# Substitutions in a minibinder against a prolyl 4-hydroxylase domain protein

The target is the prolyl 4-hydroxylase alpha subunit Fe(2+) 2OG dioxygenase domain-containing protein of bacterium TMED264.

Target sequence: MQIIDDFLDYEEFQILKSEIMNPVFDWNYVPMTDSIEEKSNKFSGQFVHLAYSNCVPRTTFFNKLLPVLNRLDVTTLNRVKLNLQPRTEKIVKGLFHTDLGGDMDEETMKTWTTSVYYINTNDGYTEFENGEKVKSAENRIVKFQSNLKHRGTTCTDEQTRVVINFNYLPLHKRI

Starting binder: MSEEEKEKFLKKMKSLAKEIIKGIKKAIKSSDKDALLELSVLQNELIKLSFEFRDKFPDYDKDALAKFLERVD

Computed backbone of the complex, before any changes:
């Protein structure tokens, strides 16, 4: 697992953040009842922007991510997805999962890389099964082998928690 | 734009998607950097073609394109 702060140049990051955080940015609502640890929690879902899947960009916003993809040394993308989770009174945790899932065995998942890019600073985090937590800090990225089970949380101290999830094959494995 | 031109464009994109999927399996097994670089070239070409297709056929359903490319058979 590798954590890099100030991943993009400051000005590049601020431009990207301003577009994602703009009121006109396209989000699709997804109920979270099946993806939270406590199913009795009445917290309503999250918002998703699917930028890339099935070998093709899904939106024109994908072009704004090319500087990030270049910095990640991407050779092959599996999926690029943005998540927005509205604030909750208390931290709400998702379920532990892998992004690639399905039929893919663990040895194959180890060849893929998952990265979480944090768009805004807040008290939410990404948690791994070993209890390690990566706090949301703007312009921070965490890179890890895709076999590592992880989960996101909500935040309590900002209106939203926003991240970008990348699943890809890099040219150089440095994790 | 003719339906024939659209069909040819879609077939080219589908063929490239199939080549990428096949190449991923090979690259993972071999851990070969040359195979990874070839995949990068193929993926960049398909990304470029997908935007060219959308420019040429702006009324084509964006979700239909992704669904069409998803089929592996």
């Amino acid at each position: 697992m590798q954590i890099i702060d100030d991943f993009l140049d400051y000005e590049e990051f601020q431009i990207l953040k301003s577009e994602i955080m703009n009121p006109v940015f396209d989000w699709n609502y997804v109920p979270m009842t099946d993806s939270i640890e406590e199913k009795s929690n009445k917290f309503s879902g999250q918002f998703v922007h699917l930028a890339y899947s099935n070998c093709v960009p899904r939106t024109t916003f994908f072009n704004k991510l090319l500087p990030v993809l270049n910095r990640l040394d991407v050779t092959t993308l599996n999926r690029v997805k943005l998540n927005l989770q509205p604030r909750t009174e208390k931290i709400v945790k998702g379920l532990f999962h892998t992004d690639l899932g399905g039929d893919m065995d663990e040895e194959t998942m180890k060849t893929w890389t998952t990265s979480v890019y944090y768009i805004n600073t807040n008290d939410g985090y990404t948690e791994f099964e070993n209890g390690e937590k990566v706090k949301s800090a703007e312009n921070r990225i965490v890179k890890f082998q895709s076999n590592l089970k992880h989960r996101g949380t909500t935040c309590t101290d900002e209106q939203t928690r926003v991240v970008i999830n990348f699943n890809y094959l890099p040219l150089h494995k440095r994790i | 734009m003719s339906e024939e031109e659209k069909e040819k464009f879609l077939k080219k994109m589908k063929s490239l998607a199939k080549e990428i999927i096949k190449g991923i399996k090979k690259a993972i097994k071999s851990s070969d950097k040359d195979a990874l670089l070839e995949l990068s070239v193929l993926q960049n070409e398909l990304i470029k073609l997908s935007f060219e297709f959308r420019d040429k056929f702006p009324d084509y359903d964006k979700d239909a394109l992704a669904k069409f490319l998803e089929r592996v058979d």

Nothing here is measured in an assay; all structures and effects on binding are a model's predictions.

## Design 1: p.Gln43Thr

Q: Gln43, in binder helix 2, hydrogen-bonds to target Tyr52 and the Leu77 backbone, and rests against Thr76 and Leu77. What verdict would you give p.Gln43Thr?

A: Favourable; predicted binding goes up, and this design becomes the incumbent. Thr43 hydrogen-bonds to target Thr76 and the Thr75 backbone, while binder Leu39 and Leu46 gain contacts. The shorter polar side chain may let the helix settle against this strand.

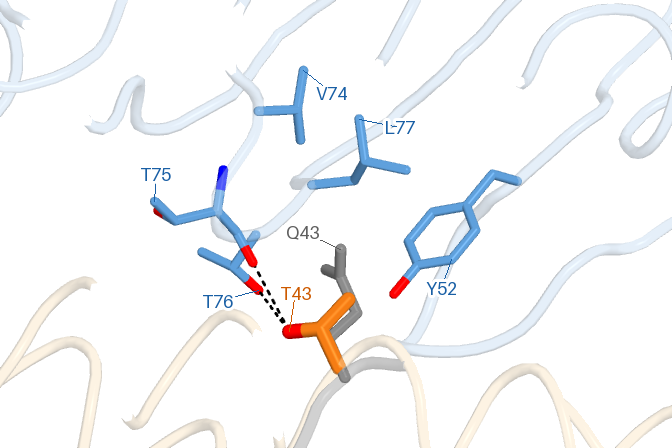
The p.Gln43Thr site, old side chain gray and new orange, with target Tyr52, Thr75, Thr76 and Leu77 in blue. These views use one predicted model apiece and draw its polar contacts as dashes; the text goes by what most predictions agree on, which may be fewer bonds.

## Design 2: p.Lys62Trp, p.Val72Lys

Q: Binder Lys62, in helix 3, grazes target Arg58; binder loop residue Val72 has no lasting contact. Is the variant with p.Lys62Trp and p.Val72Lys predicted to bind better?

A: Yes, predicted better, and both substitutions carry forward. Trp62 lies across target Pro57 through Thr60 and hydrogen-bonds to Thr60, though some contacts elsewhere disappear. Lys72 finds no partner, so the broad indole ring is the likelier contributor, although neither substitution is tested alone.

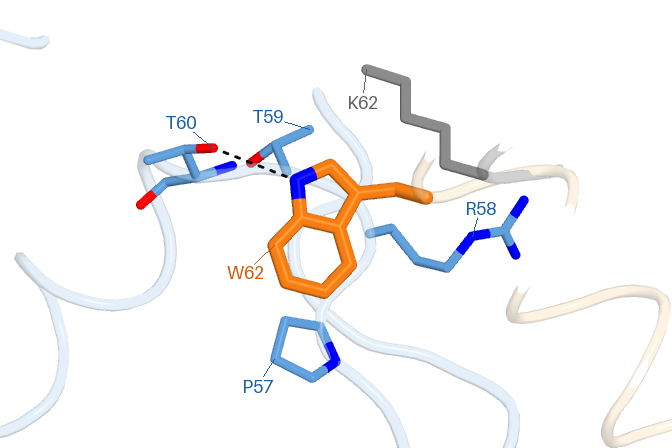
The p.Lys62Trp site with target Pro57, Arg58, Thr59 and Thr60.

## Design 3: p.Ala17Thr, p.Phe51Leu

Q: Binder Ala17 (helix 1) brushes target Cys55, and binder Phe51 (helix 2) covers target Pro57, Thr60 and Asn63. Do p.Ala17Thr and p.Phe51Leu weaken or strengthen association?

A: They greatly weaken predicted association and are dropped. Neither new residue holds a contact, and the binder shifts. Leucine may be too small to replace the aromatic ring, though Thr17 could share the blame.

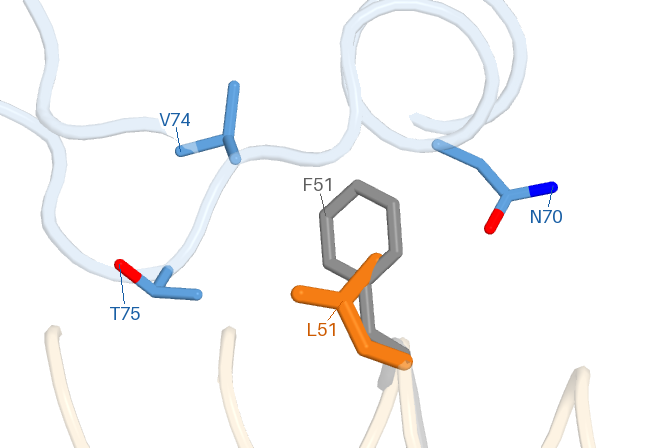
The p.Phe51Leu site, with the old binder overlaid on the new pose, and target Asn70, Val74 and Thr75.

## Design 4: p.Ile21Lys

Q: Ile21, in binder helix 1, only just reaches target Cys55. Does p.Ile21Lys disrupt association?

A: No, predicted association is essentially unaffected, and the incumbent stays. Lys21 leans on target Cys55, presumably through its hydrocarbon stem, while binder Glu70 loses its hydrogen bond to target Asn54. The two changes may cancel.

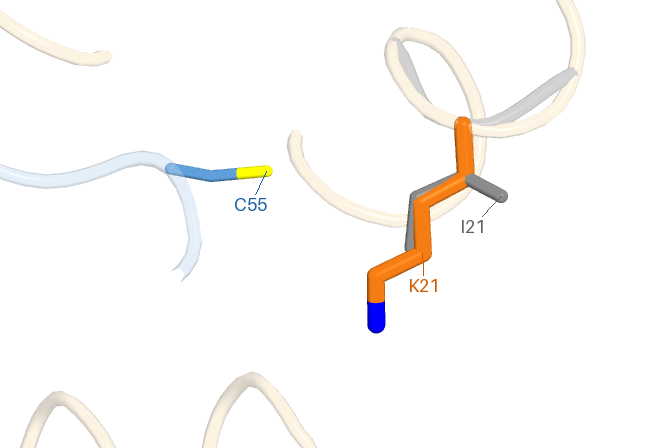
The p.Ile21Lys site with target Cys55.

## Design 5: p.Ile20Tyr, p.Ser40Asn

Q: Binder Ile20 (helix 1) touches target Cys55, and binder Ser40 (helix 2) shares a backbone hydrogen bond with target Thr75. How would you evaluate the effect of p.Ile20Tyr and p.Ser40Asn on affinity?

A: Predicted affinity decreases, so neither is kept. Tyr20 hydrogen-bonds to target Thr76 and the Leu77 backbone, and Asn40 to the target backbone at Val74 and Thr75. However, binder Ile24 loses target Thr76 and Trp112. The added polar bonds apparently fail to repay the lost packing.

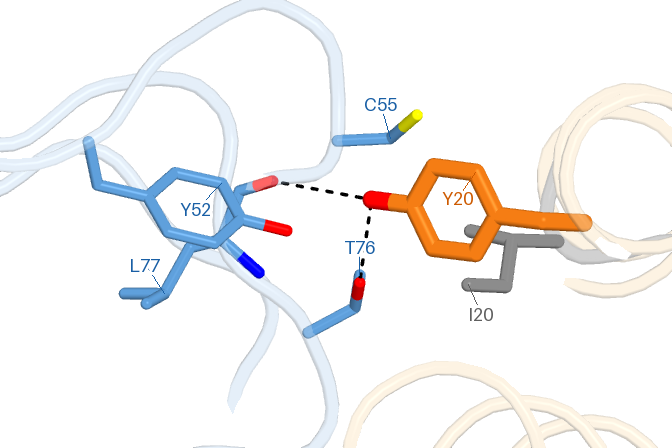
The p.Ile20Tyr site with target Tyr52, Cys55, Thr76 and Leu77.

## Design 6: p.Ile21Lys, p.Ala64Arg, p.Leu69Val, p.Glu70Asn

Q: Binder Ile21 grazes target Cys55. In binder helix 3, Ala64 has no partner, Leu69 touches target Val56, and Glu70 hydrogen-bonds to target Asn54. What verdict would you give these substitutions together?

A: Favourable; predicted binding goes up, and all four enter the incumbent. Lys21 meets target Cys55, Val69 keeps target Val56, Asn70 bonds to the target's Asn54 backbone, and Arg64 stays free. Since p.Ile21Lys alone is neutral, the gain seems to need at least one other substitution, but none is isolated.

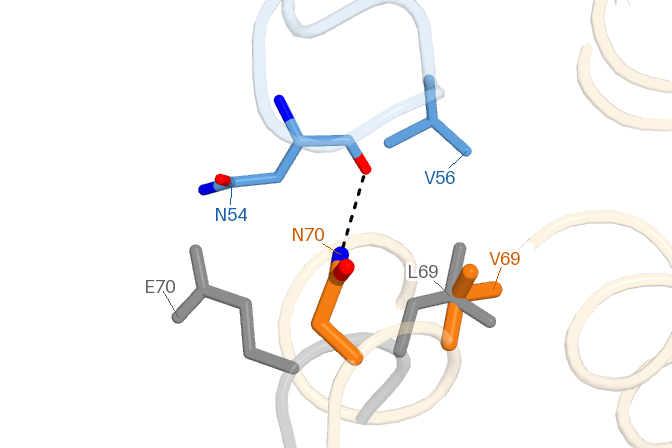
The p.Glu70Asn and p.Leu69Val sites with target Asn54 and Val56.

## Design 7: p.Ile24Met, p.Leu36Ala, p.Ser40Asn, p.Ile47Asp

Q: Binder Ile24 (helix 1) contacts target Thr76 and Trp112. In binder helix 2, Leu36 meets target Leu169 and Leu171, Ser40 meets target Thr75, and Ile47 meets target Tyr52, Pro57 and Phe62. Is this variant predicted to be the better binder?

A: No, predicted far worse, and it is discarded. The binder moves to another surface, with Asp47 against target Phe43 and Ser44. Burying a carboxylate among the original nonpolar rings would probably be costly, though the other substitutions may contribute.

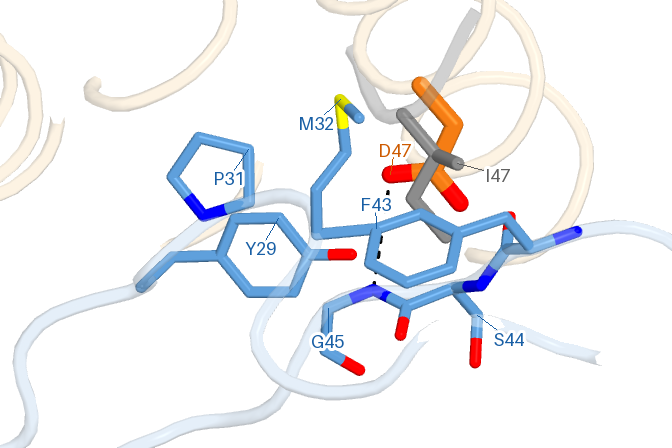
The p.Ile47Asp site, with the old binder overlaid on the new pose, and target Phe43, Ser44 and Gly45.

## Design 8: p.Ile20Leu, p.Ser31Glu, p.Leu36Phe, p.Ser40Ala

Q: Binder Ile20 touches target Cys55, and binder loop residue Ser31 skims target Lys173. Binder Leu36 and Ser40 cover target Leu169, Leu171 and Thr75. Do these substitutions weaken or strengthen association?

A: They do neither in the prediction, so the incumbent stands. Leu20, Phe36 and Ala40 retain target Cys55, Leu169 and Thr75 respectively, while Glu31 has no stable partner. Ala40 hydrogen-bonds through its backbone, suggesting that the serine hydroxyl is dispensable.

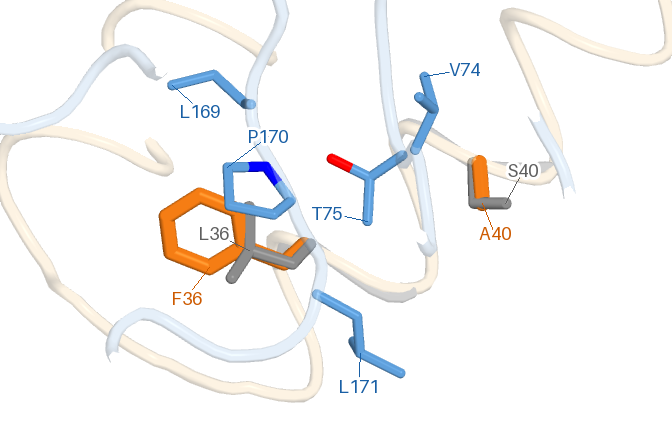
The p.Leu36Phe and p.Ser40Ala sites with target Thr75, Leu169 and Leu171.

## Design 9: p.Ile24Phe, p.Leu37Lys, p.Phe51Tyr, p.Ala66Leu

Q: Binder Ile24 contacts target Thr76 and Trp112, and binder Phe51 covers target Pro57, Thr60, Phe62 and Asn63. Binder Leu37 (helix 2) and Ala66 (helix 3) touch target Leu171 and Arg58 respectively. Do these substitutions disrupt association?

A: Yes, predicted association is severely disrupted, and none is kept. The binder cannot be placed reliably, so contacts offer no explanation. Added bulk, or a charge beside a target leucine, might be responsible.

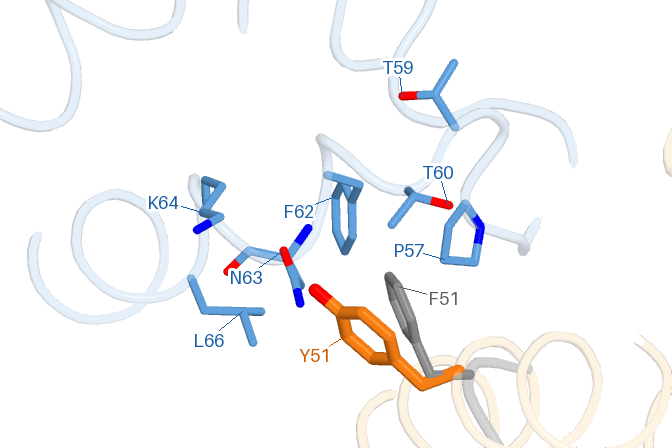
The p.Phe51Tyr site, with the variant overlaid on the earlier pose, and target Pro57, Thr60, Phe62 and Asn63.

## Design 10: p.Ser40Gln

Q: Binder Ser40 sits against Thr75 in a target strand. How does p.Ser40Gln affect affinity?

A: There is no discernible effect on predicted affinity, and serine stays. Gln40 adds a hydrogen bond to the target's Val74 backbone, but binder Leu36 loses target Leu169, possibly offsetting it.

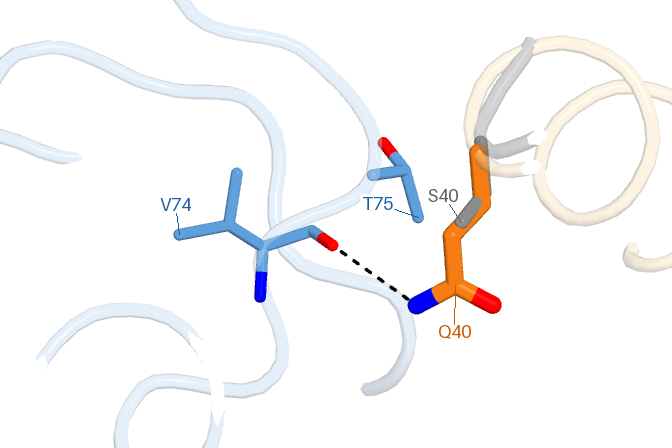
The p.Ser40Gln site with target Val74 and Thr75.

## Design 11: p.Ala66Trp, p.Asn70Leu

Q: Binder Ala66 rests on target Arg58, and binder Asn70 hydrogen-bonds to the target's Asn54 backbone. What verdict would you give p.Ala66Trp with p.Asn70Leu?

A: Unfavourable; predicted binding falls sharply, and the incumbent remains. Trp66 reaches target Val56 and Pro57, but binder Trp62 loses its contact with target Pro57 and its hydrogen bond to Thr60. The salt bridge from binder Asp63 to target Arg58 also breaks, and Leu70 lacks asparagine's hydrogen bond. A second tryptophan may crowd the first along this target loop.

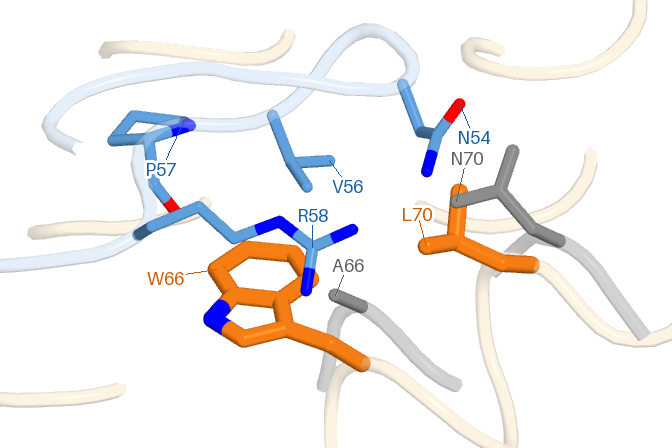
The p.Ala66Trp and p.Asn70Leu sites with target Asn54, Val56, Pro57 and Arg58.

## Design 12: p.Ile28Met, p.Ile47Ala

Q: Binder Ile28 (helix 1) touches target Thr108 and Trp112; binder Ile47 touches target Tyr52, Pro57 and Phe62. Is the variant with p.Ile28Met and p.Ile47Ala predicted to bind better?

A: No, predicted comparable, and it is not adopted. Met28 keeps both partners, while Ala47 keeps only target Pro57. Bulk at binder position 47 seems less important than its contacts suggest, unless methionine compensates.

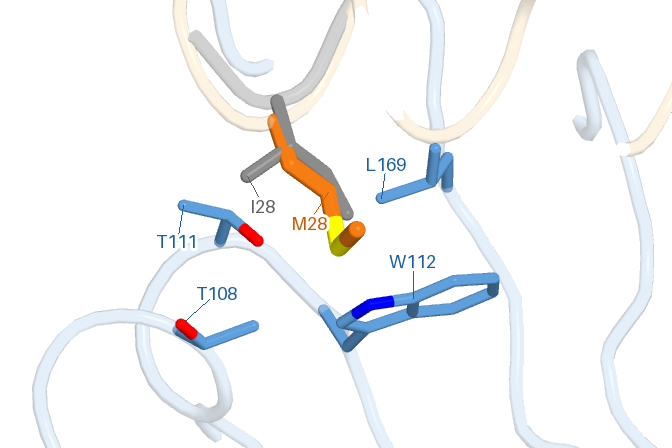
The p.Ile28Met site with target Thr108, Thr111, Trp112 and Leu169.

## Design 13: p.Thr43Gln, p.Ser50Ile, p.Trp62Ser, p.Asn70Glu

Q: Binder Thr43 bonds to target Thr75 and Thr76, and binder Asn70 to target Asn54. Binder Ser50 (helix 2) touches target Pro57, and binder Trp62 spans target Pro57 through Thr60. Do these substitutions weaken or strengthen association?

A: They greatly weaken modelled association and are rejected. Gln43 resumes its starting contacts, and Ser62 scarcely reaches target Arg58. Ile50 adds target Val56 and Glu70 forms a salt bridge with target Arg58, but undoing parts of three earlier gains probably outweighs both.

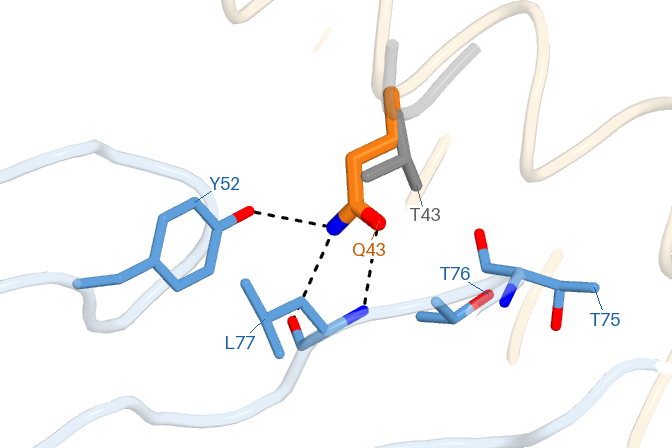
The p.Thr43Gln site with target Tyr52, Thr75, Thr76 and Leu77.

## Design 14: p.Ile47Met

Q: Binder Ile47 lies against target Tyr52, Pro57 and Phe62. Does p.Ile47Met disrupt association?

A: No, predicted association is about the same, and isoleucine stays. Met47 keeps both aromatic partners and trades target Pro57 for Leu77. This patch appears to accept several nonpolar shapes.

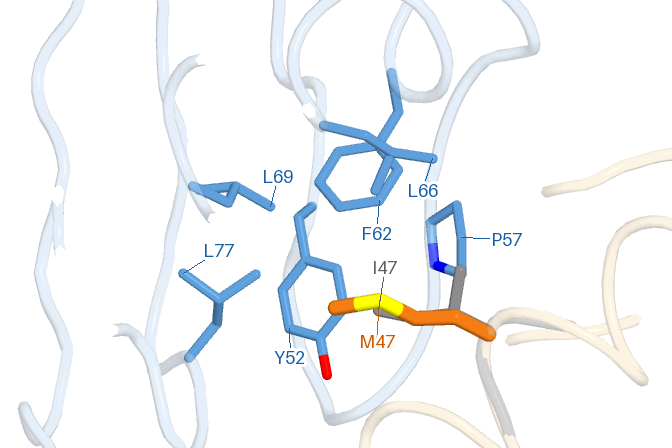
The p.Ile47Met site with target Tyr52, Pro57, Phe62 and Leu77.

## Design 15: p.Lys21Met, p.Leu36Ala, p.Ser40Thr, p.Ser50Arg

Q: Binder Lys21, Ser40 and Ser50 touch target Cys55, Thr75 and Pro57 respectively, and binder Leu36 meets target Leu169 and Leu171. How do these substitutions affect affinity?

A: Predicted affinity decreases steeply, and the incumbent holds. No trustworthy placement emerges, leaving the cause uncertain. Arg50 may be too large for its site, and Ala36 offers less hydrophobic surface.

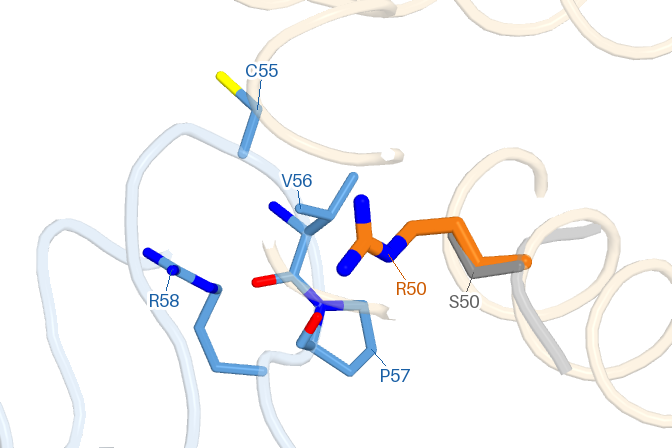
The p.Ser50Arg site, with the variant overlaid on the earlier pose, and target Cys55 through Arg58.

## Design 16: p.Ile28Ser, p.Trp62Asp

Q: Binder Ile28 contacts target Thr108 and Trp112, and binder Trp62 covers target Pro57 through Thr60. What verdict would you give p.Ile28Ser with p.Trp62Asp?

A: Unfavourable; predicted binding goes down, and neither is kept. Ser28 only brushes target Thr111, Trp112 and Leu169, and Asp62 hardly meets target Arg58 despite their opposite charges. Small polar side chains probably sacrifice too much packing.

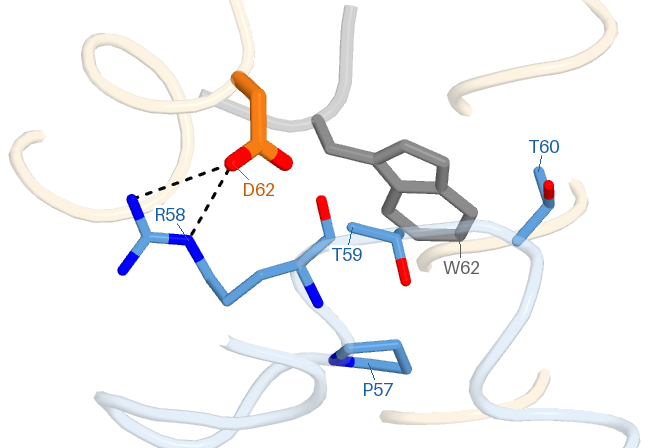
The p.Trp62Asp site with target Pro57, Arg58, Thr59 and Thr60.

## What this target wants from a binder

Design 6 is the overall best, with a confidently modelled interface and far better predicted binding than the start. It carries p.Ile21Lys, p.Gln43Thr, p.Lys62Trp, p.Ala64Arg, p.Leu69Val, p.Glu70Asn and p.Val72Lys.

Final binder: MSEEEKEKFLKKMKSLAKEIKKGIKKAIKSSDKDALLELSVLTNELIKLSFEFRDKFPDYDWDRLAKFVNRKD

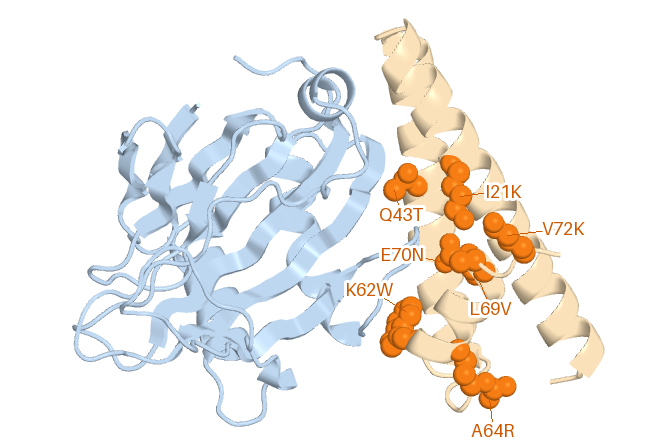
The final complex, target pale blue and binder pale orange, with side chains that differ from the start as orange spheres.

The predictions favour threonine at binder position 43, bonding to the target strand at Thr75 and Thr76; this is the only gain traced to a single substitution. Along target Asn54 through Asn63, grouped substitutions point to aromatic binder residues Phe51 and Trp62, a small residue at 66, and a hydrogen-bonding asparagine at 70.

Nonpolar binder residues at 24, 28, 36 and 37 appear to suit the surface around target Trp112, Leu169 and Leu171. Binder position 47 tolerates methionine and position 40 glutamine, and each tolerates alanine in the combination tried, all without predicted gain.

The predictions disfavour designs that remove the rings at binder positions 51 or 62, add bulk at 50 or 66, or put charge at 37 or 47, although each warning comes from combined substitutions. They also discourage trading established packing for an extra hydrogen bond or salt bridge.